# Side-chain swaps in a minibinder against interleukin-4

The target was rabbit interleukin-4: RRGDIILPEVIKTLNILTERKTPCTKLMIADALAVPKNTTEREAVCRAATALRQFYLHHKVSWCFKEHGELGDLRLLRGLDRNLCSMAKLSNCPGKEARQTTLEDFLDRLKTAMQEKYSKRQS

The starting binder was: PTALEQLKESLKEVLRDMKAAGELSPEKEAETREAFAQLLRDAREMAGLDEAEGEADADELFEELQ

Predicted complex (target, then binder):
């Protein structure tokens, strides 16, 4: 029941963040969406949330958002982390990947995945 | 230094820069304090520390700002 409203809220947050035009979305994040083939959906979602948490807690990120963006966006990233963990019913799933991608790419790919999940719920 | 200590130092520098730029109205200060408290709680949780102390960490940052 609570899961019924979390996915729309996640998508809403992703829409807001992906529409930002700030150089801070060029900062690097662990590419947790590049998961092995046998990874469950819950684990993949949890790894994405952990990557977001590691990103917004990095000391250089607060500086970038202060200088070039909005500090309120850090709260949106935190809310996304919390909602993804709630949806997955798992938390603290660090990946071992060394690969990184831009926050912009990560958020676009996450948004696509969540929109596809929402569409499948309708069928 | 630990990730928590690095974050605290960065947030102190952000606050000093905001104050010097005249950007800390009472409303902005309250918003910033709450946002920093939330970040510090999260950083403590990841480090295995008492996350409830994050609000106290934020209070300390603002006290040092004077």
């Amino acid at each position: 029941r609570r899961g019924d409203i979390i996915l729309p809220e996640v998508i809403k947050t992703l829409n807001i963040l992906t529409e930002r035009k700030t150089p801070c979305t060029k900062l690097m994040i662990a590419d947790a969406l590049a998961v092995p083939k046998n990874t469950t959906e819950r684990e993949a979602v949890c790894r994405a949330a952990t990557a977001l948490r590691q990103f917004y807690l990095h000391h250089k990120v607060s500086w970038c958002f202060k200088e070039h963006g909005e500090l309120g966006d850090l709260r949106l990233l935190r809310g996304l982390d919390r909602n993804l963990c709630s949806m997955a019913k798992l938390s603290n799933c660090p990946g071992k990947e060394a690969r990184q991608t831009t926050l912009e790419d990560f958020l676009d790919r996450l948004k696509t995945a969540m929109q596809e999940k929402y569409s499948k719920r309708q069928s | 230094p630990t990730a928590l200590e690095q974050l605290k130092e960065s947030l102190k520098e952000v606050l000093r820069d905001m104050k010097a730029a005249g950007e800390l109205s009472p409303e902005k200060e309250a918003e910033t304090r709450e946002a920093f408290a939330q970040l510090l709680r999260d950083a403590r949780e990841m480090a295995g520390l008492d996350e409830a102390e994050g609000e106290a960490d934020a209070d300390e940052l603002f006290e040092e700002l004077q």

All structures and binding outcomes described here came from prediction rather than measurement.

1. The first candidate made the swap Q6E in the starting design, which served as the parent, meaning the best design so far. Q6, in the binder's first helix, had rested against target H59. In silico, affinity was on par with the parent's. The variant could not be placed reliably on the target, so its contacts offered no explanation, and the swap was not kept.

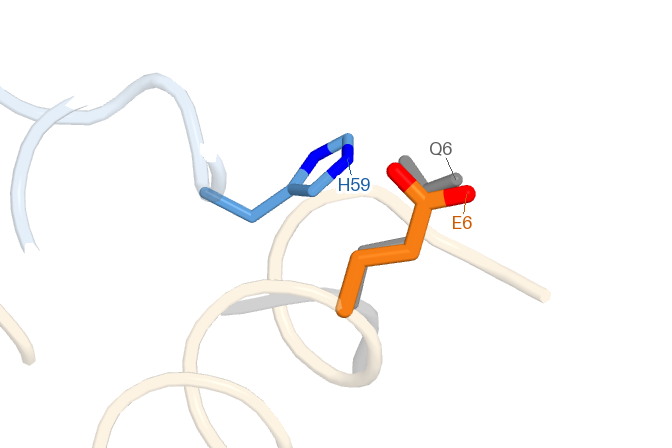
The Q6E swap beside target H59, with the old side chain in gray, the new one in orange and the target in blue. The close-ups each come from a single predicted structure, whose polar contacts are dashed; a bond that most other predictions lack is treated as absent in the text.

2. The next candidate combined Q6E+L7F+A35F. In the parent, Q6 touched target H59, L7 lay against target L57, and A35, in the second helix, met target R75. Predicted target engagement was greatly improved, and this became the parent. E6 added a hydrogen bond to H59, F7 stayed on L57, and F35 reached target L74 as well as R75. Since Q6E alone had made no difference, the phenylalanines probably helped by burying more nonpolar surface, although the share of each swap could not be separated.

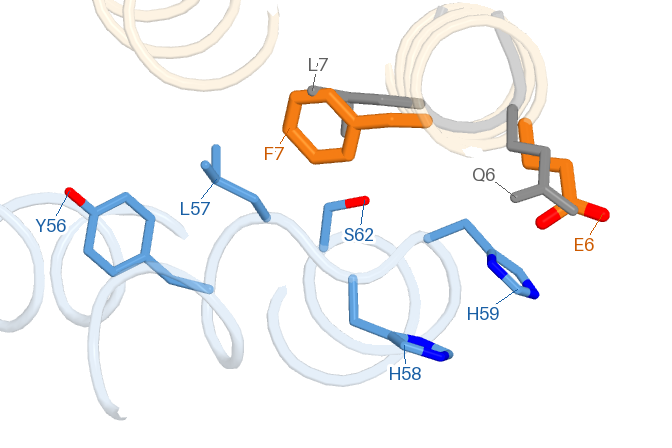
The L7F and Q6E swaps with target Y56, L57, H58, H59 and S62.

3. D17S replaced a first-helix aspartate that lay against target W63 and formed a salt bridge with target K66. Computed affinity turned out slightly higher, and the swap was carried forward. S17 touched both residues and made a hydrogen bond to K66. A small hydroxyl side chain apparently fitted beside the tryptophan and lysine well enough to offset the lost charge pair.

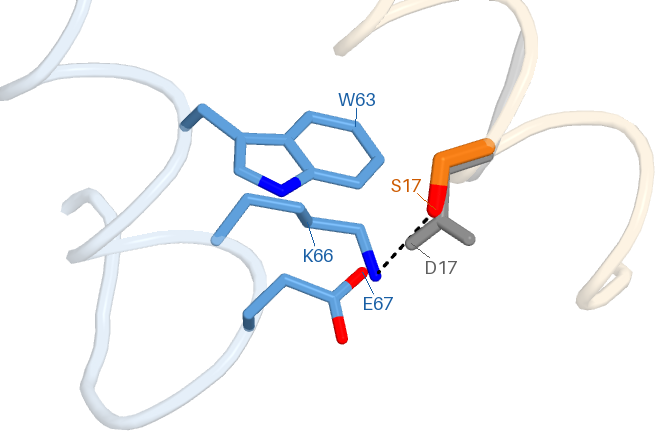
The D17S swap with target W63, K66 and E67.

4. M46E put a charge in the second helix, where methionine had stretched across target R53, Q54 and L57. Under this swap, modelled affinity held steady, and the parent was retained. E46 formed a salt bridge with R53, as did binder E45, and still touched L57. However, it no longer reached Q54, and binder L39 lost contact with L57. The electrostatic gains may have roughly cancelled the losses in packing.

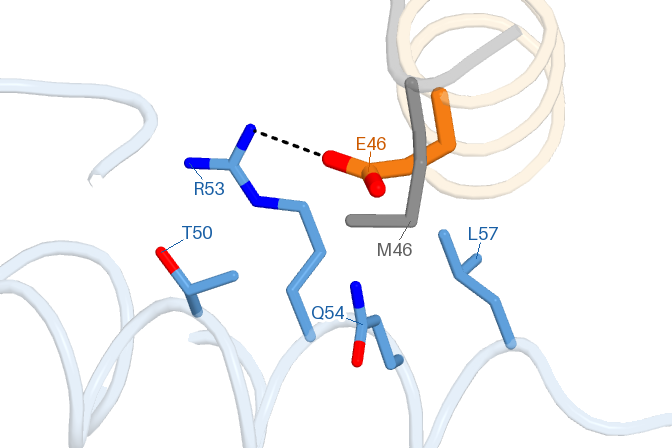
The M46E swap with target T50, R53, Q54 and L57.

5. E23Y changed a binder loop residue that had formed a salt bridge with target K66. The binder carrying it was predicted to underperform the parent and was set aside. Y23 lay against target H68 and G69 and made a hydrogen bond to the H68 backbone. Meanwhile binder V14 and M18 lost contact with K66, and binder E13 with target W63. The new contacts seemed a poor exchange for the looser fit around K66.

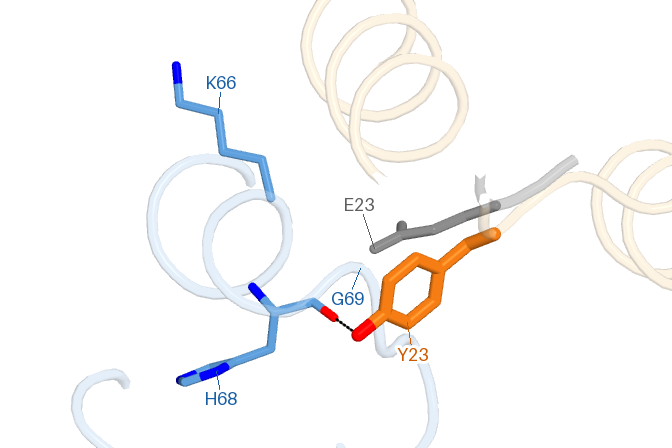
The E23Y swap with target K66, H68 and G69.

6. F7W enlarged the first-helix aromatic residue that sat against target L57. In silico, affinity declined sharply relative to the parent, so F7 stayed. No dependable binding arrangement emerged, which left the cause uncertain. Leucine and phenylalanine had both fitted here, suggesting that the two fused rings of tryptophan needed more room than the site allowed.

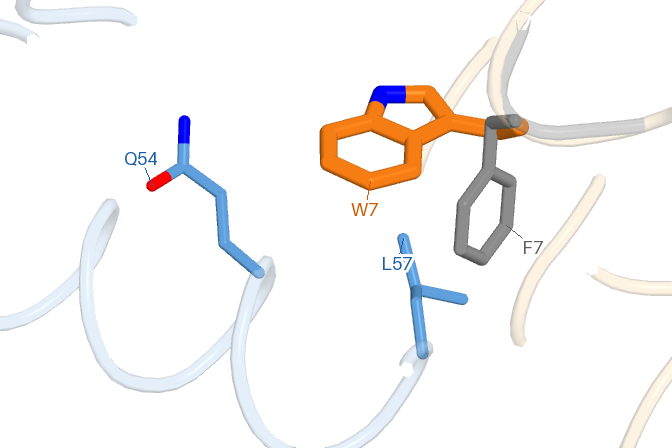
The F7W swap near target Q54 and L57, with the old binder laid onto the new pose.

7. Q38D placed a shorter, acidic side chain in the second helix, where glutamine had leaned on target R78. Predicted engagement was comparable to the parent's, and the swap was not adopted. D38 formed a salt bridge with R78, but binder D42 lost its own with target R82. One ion pair had in effect replaced another, which could explain the lack of a net gain.

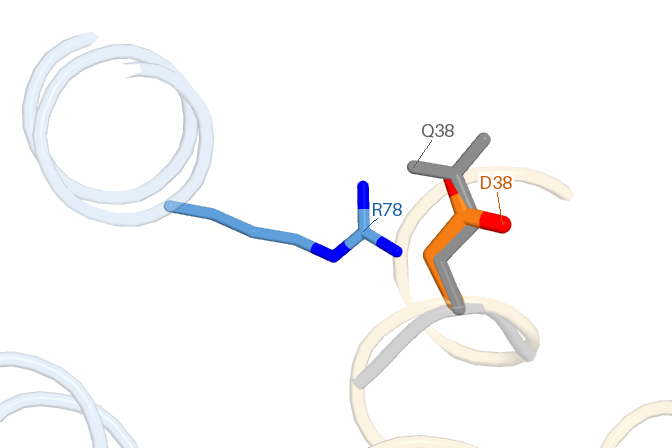
The Q38D swap with target R78.

8. S17R replaced the first-helix serine that touched target W63 and made a hydrogen bond to target K66. Computed affinity turned out lower, and serine was kept. R17 made a hydrogen bond to the backbone of target S62 and used its own backbone to bond with K66, but it did not touch W63. Binder E13 also lost W63, and binder V14 lost K66. A long, positive side chain beside a lysine probably suited this spot poorly in both size and charge.

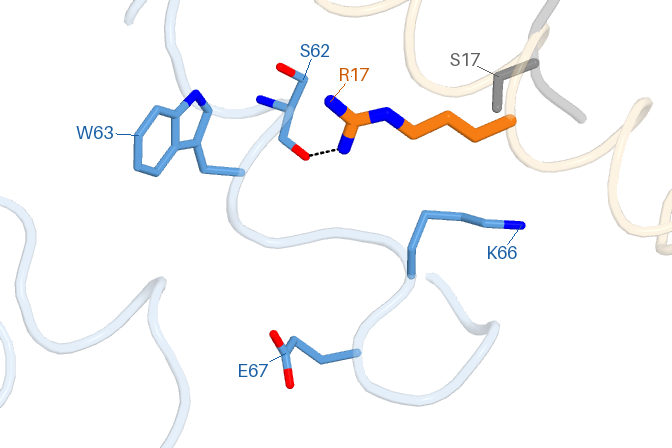
The S17R swap with target S62, W63, K66 and E67.

9. V14H introduced a polar ring into the first helix, where valine had nestled among target S62, W63, K66 and L71. Under this swap, predicted affinity held steady, leaving the parent in place. H14 formed hydrogen bonds with S62 and still touched K66 and L71, but not W63. Binder M18 and E23 both lost their hold on K66. The added polar bonds appeared only to compensate for what was displaced.

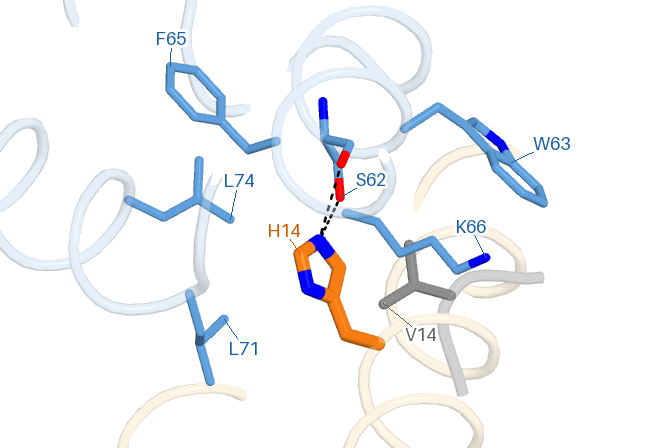
The V14H swap with target S62, W63, F65, K66, L71 and L74.

10. E6T shortened the first-helix glutamate that both touched target H59 and made a hydrogen bond to it. In silico, affinity was on par with the parent's, and E6 remained. T6 kept the contact without the hydrogen bond. Elsewhere, a salt bridge formed between binder E34 and target R75, while that between binder E23 and target K66 disappeared. Together with the first candidate, this suggested that position 6 tolerated several polar side chains.

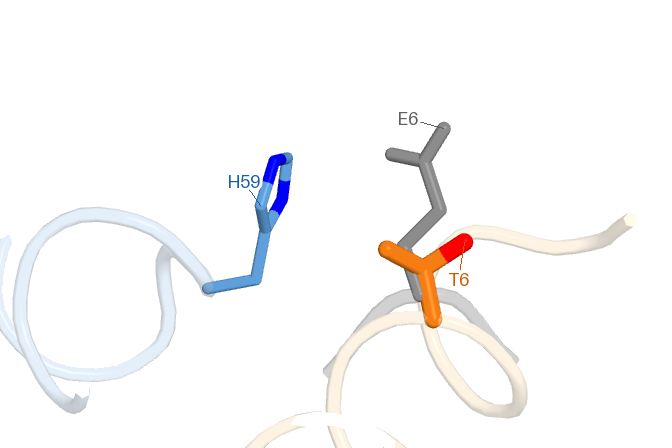
The E6T swap with target H59.

11. Q38W put a bulky aromatic group in place of the second-helix glutamine lying against target R78. Predicted engagement was greatly reduced, and the candidate was dropped. Its position on the target was too uncertain for new contacts to be read. Tryptophan can stack well on arginine, but the similar results with glutamine and aspartate implied that this site was better served by something smaller and polar.

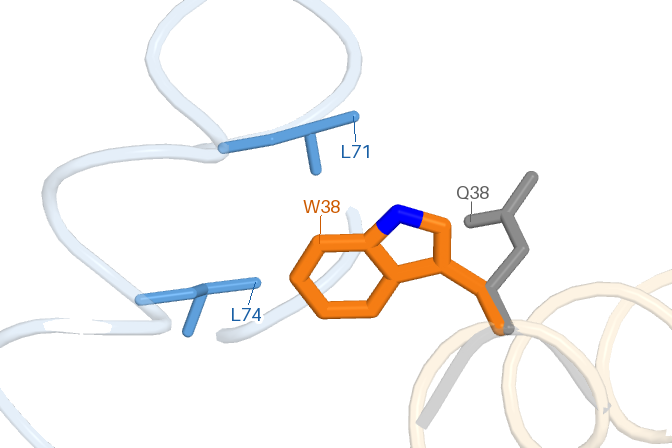
The Q38W swap near target L71 and L74, with the old binder laid onto the new pose.

12. E51P altered a residue in the binder's third helix that had no persistent contact with the target. The binder carrying it was predicted to outperform the parent slightly, and it became the new parent. P51 made no lasting contact either, so the interface did not explain the result. Proline restricts the backbone and is often accepted near the start of a helix, so it may have steadied the binder's own fold.

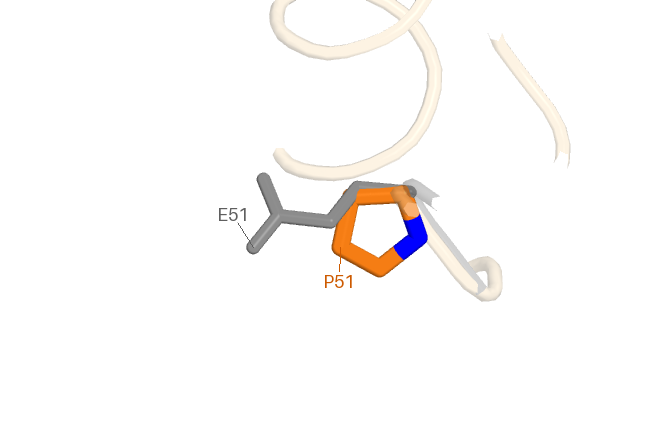
The E51P swap, with no target residue close enough to be drawn.

13. F7A+Q38E+M46W changed the first two helices together. F7 had rested on target L57, Q38 had touched target R78 and made a hydrogen bond to it, and M46 had covered target R53, Q54 and L57. Computed affinity turned out far lower, and none of the swaps was kept. E38 formed salt bridges with target R75 and R78, and W46 added target T50 to the methionine's contacts. However, A7 no longer reached the target, binder L39 lost L57, and binder R41 came near the similarly charged R78. Reduced packing around L57 was a plausible cause, though no single swap could be blamed.

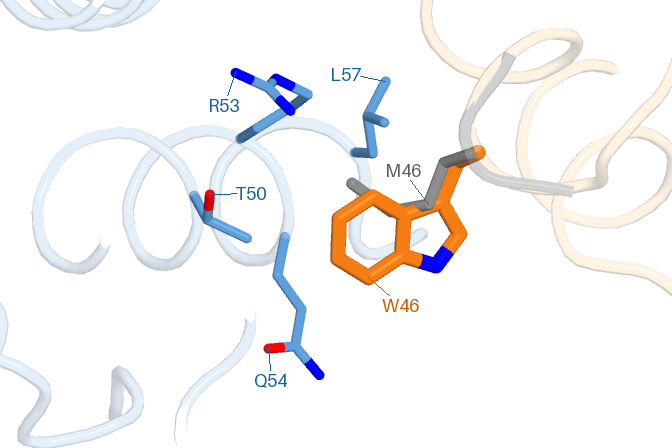
The M46W swap with target T50, R53, Q54 and L57.

14. A3F enlarged an alanine near the start of the first helix that had made no consistent contact with the target. Under this swap, predicted affinity went up slightly, and the change was kept. F3 reached target L57, joining binder F7, L39, D42, A43 and M46 around it, while binder V14 gained contact with target L71. The ring probably helped by extending the nonpolar cover over L57.

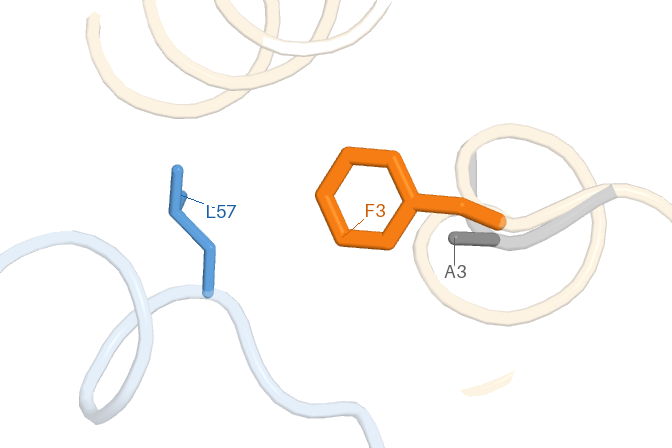
The A3F swap with target L57.

The best design overall carried A3F+Q6E+L7F+D17S+A35F+E51P. It was predicted to bind far better than the starting design, and its interface was modelled with confidence.

Its sequence was: PTFLEEFKESLKEVLRSMKAAGELSPEKEAETREFFAQLLRDAREMAGLDPAEGEADADELFEELQ

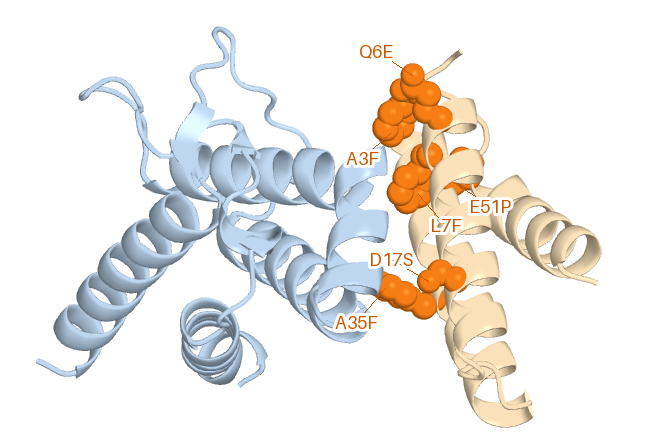
The whole final complex, with the target in pale blue, the binder in pale orange and the side chains that differ from the start as orange spheres.

Taken together, the predictions favored a binder that surrounded target L57 with nonpolar side chains, namely phenylalanines at positions 3 and 7 alongside L39, A43 and M46. Phenylalanine at binder position 35, against target L74 and R75, belonged to the combination with the largest gain but was never tested alone. Around target W63 and K66, the favored arrangement had a small polar residue at binder position 17, packing from V14 and M18, and an acidic residue at 23. Binder S10 and D42, which were never varied, supplied polar links, S10 to target S62 and D42 to target Y56, R78 and R82.

The predictions tolerated threonine at binder position 6, histidine at 14, aspartate at 38 and glutamate at 46, but new hydrogen bonds or salt bridges brought little when other contacts were lost in exchange. They disfavored tryptophan at 7 or 38, arginine at 17, tyrosine at 23, and the combination that included cutting F7 back to alanine.